The target is the bacterial ribonuclease VapC.

Target sequence: MAARYLLDTNILSHLVREPQGVVARRIAKLGEEKVCTSIVVACELRYGAAKRGSAKLTKQVEAILGAIEILPFEADADRHYAAIRSALERKGTSIGANDMLIAAHARAVDAVCVTDNQAEFKRVPSLKTENWLA

Starting binder: DDELARELRRLRRAARRFDRNRRGEEAEIRWLVLFFARFLEALDPEEALDLIESLLEQVREIAEDGSEETREAIAILERIRDALIEEIRRR

Predicted starting complex, target first:
Amino acid sequence: MAARYLLDTNILSHLVREPQGVVARRIAKLGEEKVCTSIVVACELRYGAAKRGSAKLTKQVEAILGAIEILPFEADADRHYAAIRSALERKGTSIGANDMLIAAHARAVDAVCVTDNQAEFKRVPSLKTENWLA
Amino acid sequence: DDELARELRRLRRAARRFDRNRRGEEAEIRWLVLFFARFLEALDPEEALDLIESLLEQVREIAEDGSEETREAIAILERIRDALIEEIRRR
Repeated sequence: MAARYLLDTNILSHLVREPQGVVARRIAKLGEEKVCTSIVVACELRYGAAKRGSAKLTKQVEAILGAIEILPFEADADRHYAAIRSALERKGTSIGANDMLIAAHARAVDAVCVTDNQAEFKRVPSLKTENWLA
Repeated sequence: DDELARELRRLRRAARRFDRNRRGEEAEIRWLVLFFARFLEALDPEEALDLIESLLEQVREIAEDGSEETREAIAILERIRDALIEEIRRR
């Protein structure tokens, strides 16, 4: 069974800024059916565009989100979230609130979490990560 | 303008004619062309030209012995590039 890749907000933000760059090439080479993102990532990108009030940025974000499958956050991601948050609190460490949801989502769908912030995401137990910007 | 929009529609149609069961090079080209076509509409002419030139470089690298469908897509991309060059020069 081929691995799936779930792209985080920073990776897709890079794709918005550099549509001819490494992220687009990786998606094309892997095949679009192996690449996805979380509805939580879509929330963050759309909020960023709305906050700026930029029609251009909004069009760019929608072009990206239209080219990549957006997965809904549903069961079993809630159980993964509870386990991740409990494990991090027990260790006295934290990651961003939305990053916790994204990590839970990637784990629930057995996807590699693609991020340029591996230091933060590696705190999450049993999460596979890659950095496509390294 | 209407010329660029028409060529973008031709590009999307050409990309969709790649065999849906194809793997590897043609699938890679198909996704890149369709993705870039979406993004081009959100760019100013100089940005769009940069994107088109990058796409042409990538397609030519991927498909050294390109199919007829690949050659058609390249020809459409070249027309889009030339139209963008002309638009930039008119400014």

All structures and changes in binding described here were predicted, not measured.

## Mutant 1

Scored the variant with I to Y at binder position 62; predicted verdict: detrimental. Neither side chain at this helix 3 position made steady contact with the target, so the contacts did not explain the loss.

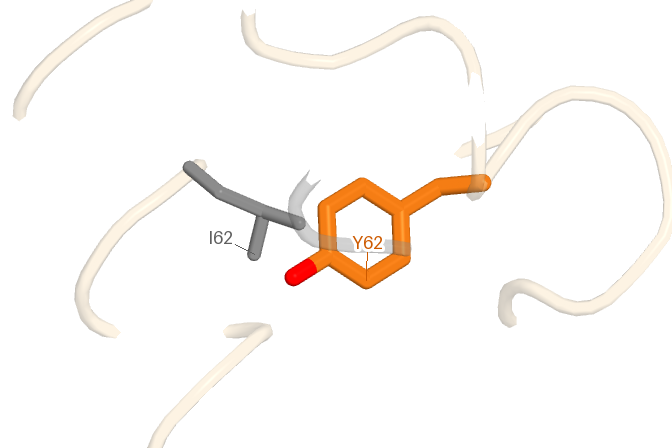
I to Y at position 62, with the old binder overlaid on the new pose, old side chain gray and new orange; target residues, blue elsewhere, are too distant to appear. In every panel, a dashed line is a polar contact in that particular model; the discussion ignores those that don't recur across predictions.

## Mutant 2

With R to K at position 30, predicted binding appeared unaffected. On helix 2, arginine only grazed target E32, and lysine had no lasting contact. That marginal touch seemed dispensable.

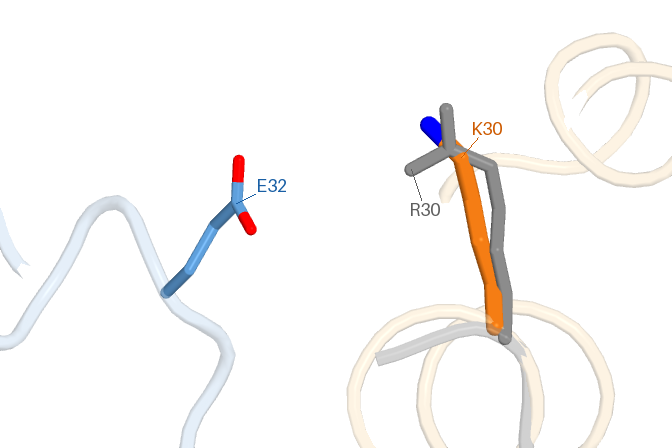
R to K at position 30, with target E32.

## Mutant 3

Change: E to D at position 61. Effect on the binder's modelled hold: neither tighter nor looser. Neither acid engaged the target steadily from helix 3. Elsewhere, binder R20 gained a salt bridge to target E32, without evident benefit.

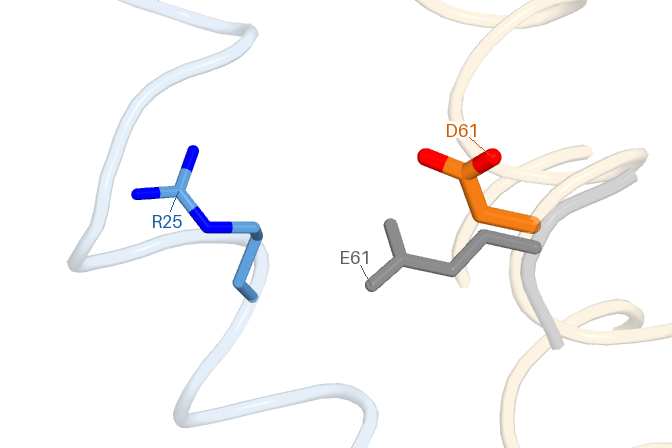
E to D at position 61, with target R25.

## Mutant 4

Under L to Q at position 32, predicted affinity went down. Glutamine still rested against target A28 from helix 2, but a polar amide was probably a poorer partner for alanine's methyl group. Binder W31 also lost target A28, binder F39 lost target V16, and binder S54 traded packing against target Q20 for a hydrogen bond.

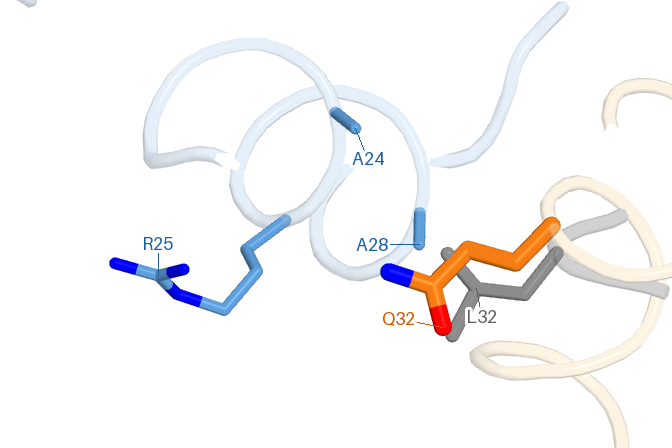
L to Q at position 32, with target A24, R25 and A28.

## Mutant 5

Following F to Y at position 39, the binder was expected to bind about as tightly as the running best, still the starting design. Phenylalanine, on helix 2, lay against target V16, P19, Q60 and I64. Tyrosine kept the packing against P19, Q60 and I64 and hydrogen-bonded to Q60 and the V16 backbone. Those bonds may only have repaid the cost of taking its hydroxyl out of water.

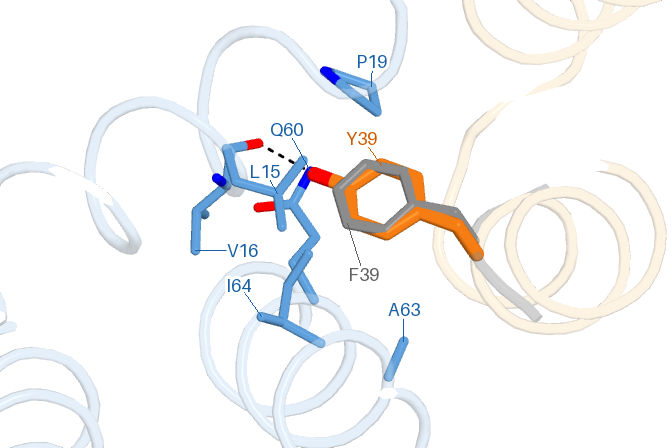
F to Y at position 39, with target V16, P19, Q60 and I64 among the neighbors.

## Mutant 6

Scored the variant with F to M at position 39; predicted verdict: beneficial. Methionine gave up target V16 but kept P19, Q60 and I64, while binder F35 picked up target A24. A flexible, nonpolar chain plausibly fitted this mostly hydrophobic patch better than either rigid ring. This mutant became the running best.

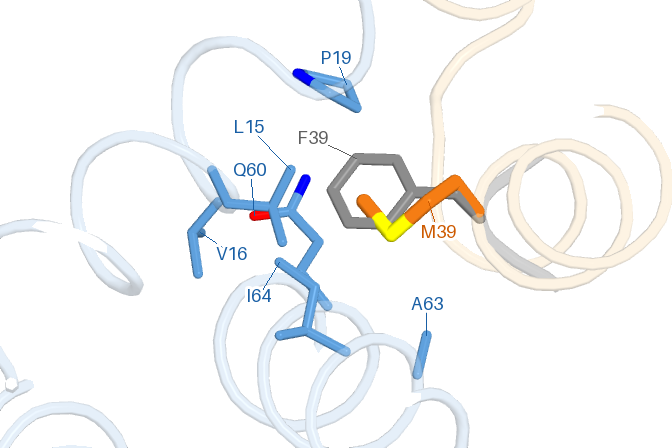
F to M at position 39, with target V16, P19, Q60 and I64 among the neighbors.

## Mutant 7

With D to Y at position 44, predicted binding appeared unchanged. This loop aspartate had formed a salt bridge with target K56, and tyrosine leaned on that lysine instead. Contact with lysine's hydrocarbon stem may have made up for the lost charge pair.

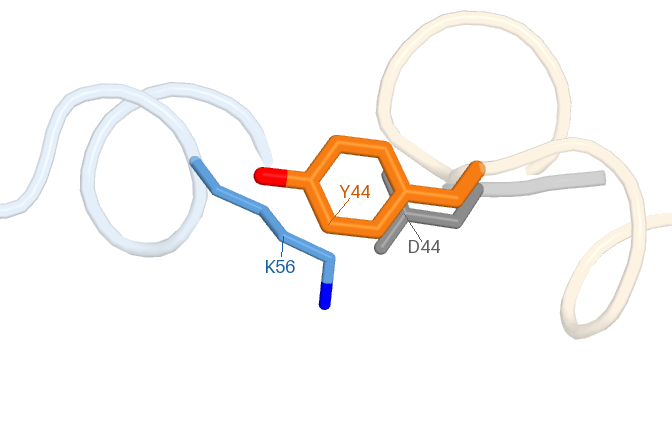
D to Y at position 44, with target K56.

## Mutant 8

Change: E to Q at position 41. Effect on the modelled hold: essentially none. The mutation removed a charge from helix 2, but neither residue had a steady partner on the target.

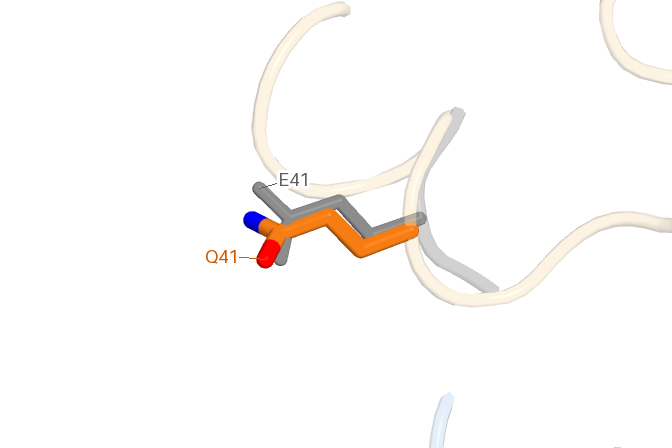
E to Q at position 41, with no target residue near enough to show.

## Mutant 9

Under F to Y at position 35, predicted affinity held steady. Phenylalanine reached from helix 2 across target L15, P19, A24, I64 and A67. Tyrosine lost L15 and I64 but hydrogen-bonded to the P19 backbone. Binder W31 and M39 gained target A67 and A63, respectively, while binder D44 lost its salt bridge. The gains and losses apparently cancelled.

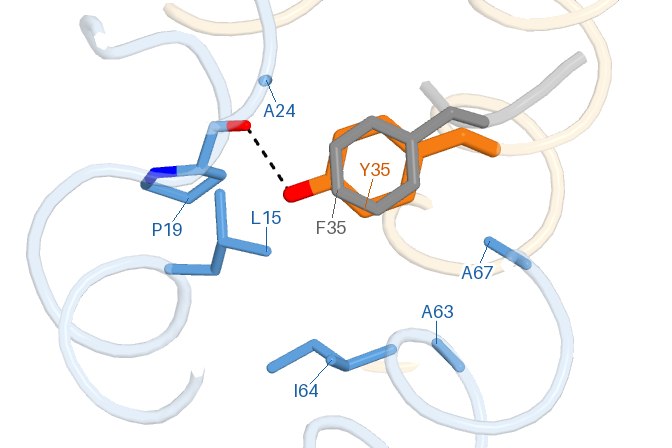
F to Y at position 35, with target L15, P19, A24, A63, I64 and A67.

## Mutant 10

Following L to I at position 32, the binder was expected to bind much less tightly than the running best. Isoleucine still touched target A28, though binder F35 lost target A24. That small shift hardly explained so large a drop. Isoleucine branches closer to the backbone, which may have suited the helix or its fit against the target less well.

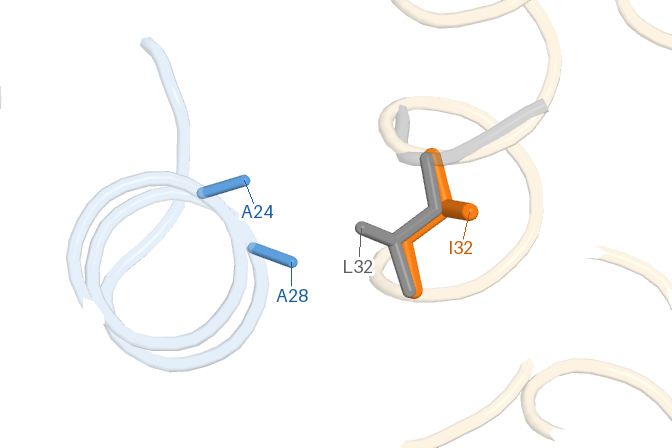
L to I at position 32, with target A24 and A28.

## Mutant 11

Scored the variant with R to H at position 30; predicted verdict: detrimental. Histidine lost the faint touch on target E32, but so had lysine, harmlessly. Perhaps the position favored a long, positive, helix-friendly residue; the contacts could not settle it.

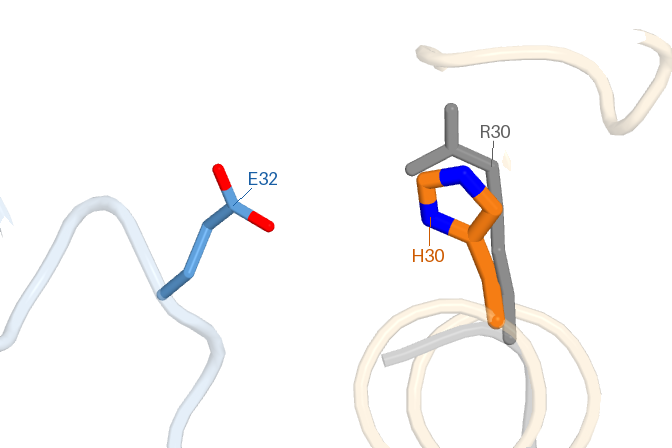
R to H at position 30, with target E32.

## Mutant 12

With R to Q at position 22, predicted binding appeared unaffected. Neither version of this loop residue held on to the target, so its charge seemed unimportant.

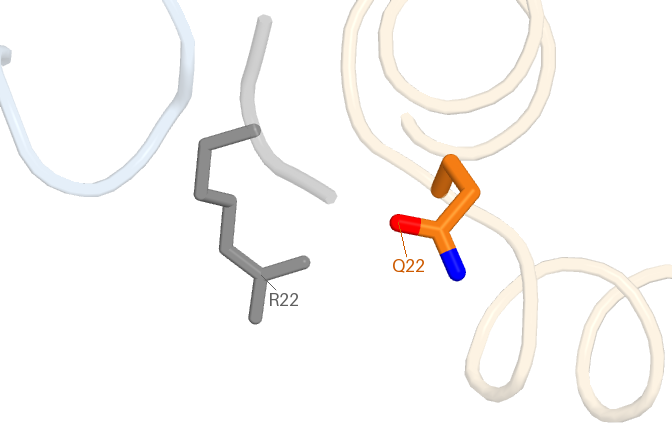
R to Q at position 22, with the old binder overlaid on the new pose and no target residue in range.

## Mutant 13

Change: R to Y at position 38. Effect on the modelled hold: much looser. From helix 2, arginine lay against target G66 and A67 and hydrogen-bonded to the G66 backbone. Tyrosine covered both residues plus A63, but made no such bond. Binder F35 and F36 also lost target A24 and Q20, respectively. Arginine's long reach to a backbone carbonyl probably mattered more than extra packing.

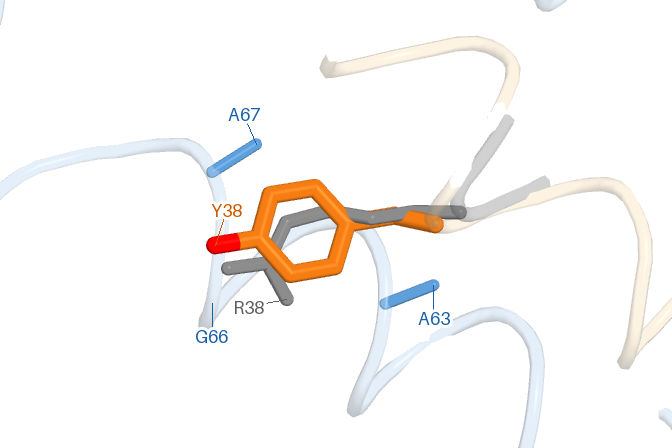
R to Y at position 38, with target A63, G66 and A67.

## Mutant 14

Under E to D at position 28, predicted affinity held steady. Glutamate, on helix 2, touched target A28 and K29 and formed a salt bridge with the latter. The shorter aspartate lost K29, sat against target A28 and G31, and gained hydrogen bonds involving the backbones of target A28 and E32. These may have offset both the lost bridge and its closeness to the like-charged target E32 and E33. Binder F35 lost target A24 here too, so that loss alone was unlikely to explain the earlier drops.

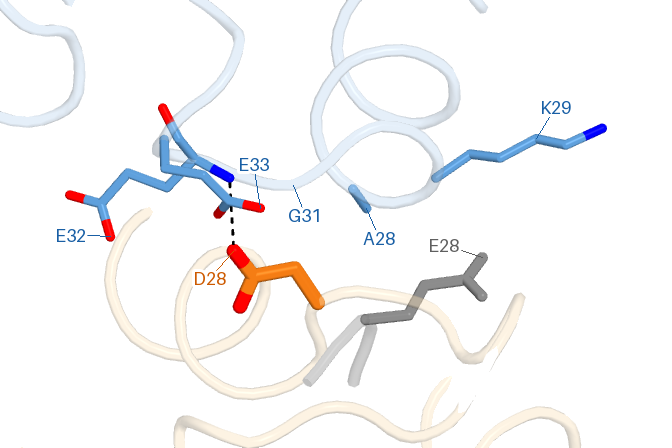
E to D at position 28, with target A28, K29, G31, E32 and E33.

## Mutant 15

Following L to A at position 32, the binder was expected to bind far less tightly than the running best. Alanine no longer reached target A28, and binder F35 and F36 lost target A24 and Q20, respectively. Together with glutamine and isoleucine, this suggested that leucine's length, shape and nonpolar character all counted.

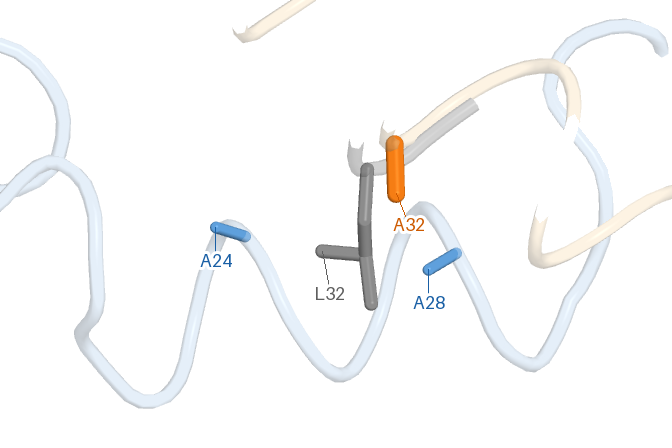
L to A at position 32, with target A24 and A28.

## Mutant 16

Scored the variant with L to Y at position 51; predicted verdict: beneficial. Like leucine, tyrosine lay against target P19 and Q20 from helix 3. Aromatic rings often stack well on proline, and the broader face probably covered this target loop better. Binder A42 gained a hydrogen bond from its backbone to target Q60, while binder F36 lost target Q20. This mutant became the running best.

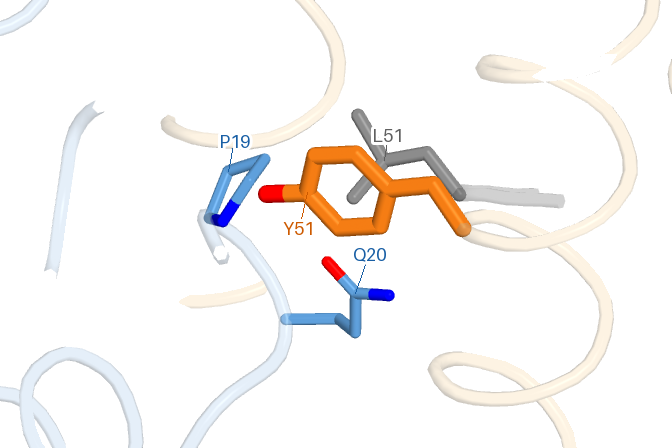
L to Y at position 51, with target P19 and Q20.

## What the target wanted

The best design overall carried F to M at position 39 and L to Y at position 51. It was predicted to bind far better than the start, with a confidently modelled interface.

Final binder: DDELARELRRLRRAARRFDRNRRGEEAEIRWLVLFFARMLEALDPEEALDYIESLLEQVREIAEDGSEETREAIAILERIRDALIEEIRRR

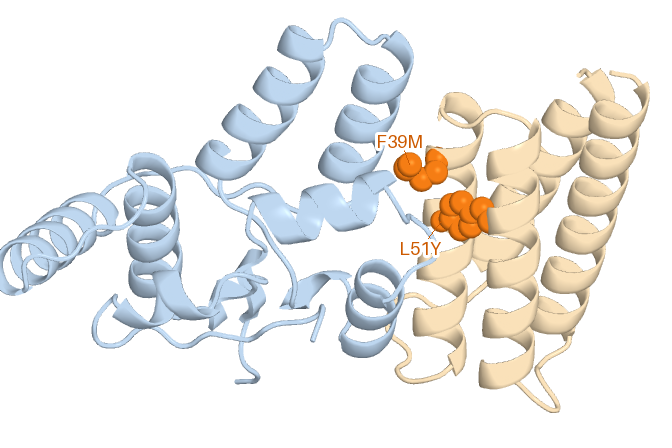
The final complex, target pale blue and binder pale orange, with the mutated side chains as orange spheres.

The predictions favored a largely nonpolar face on binder helix 2: leucine at 32 against target A28, an aromatic ring at 35 over target P19, A24 and A67, and flexible methionine at 39 against target P19, Q60 and I64. Binder W31 added packing around target A24 and I27, though it was never varied. They also favored arginine at 38, bonded to the target's G66 backbone, and tyrosine at 51 over the target's P19 and Q20 loop.

The salt bridges from binder positions 28 and 44 looked replaceable, and added hydroxyls at 35 and 39 brought no predicted gain. The predictions argued most strongly against isoleucine or alanine at 32 and tyrosine at 38. They also disfavored glutamine at 32, histidine at 30 and tyrosine at 62, even though positions 30 and 62 had little or no target contact.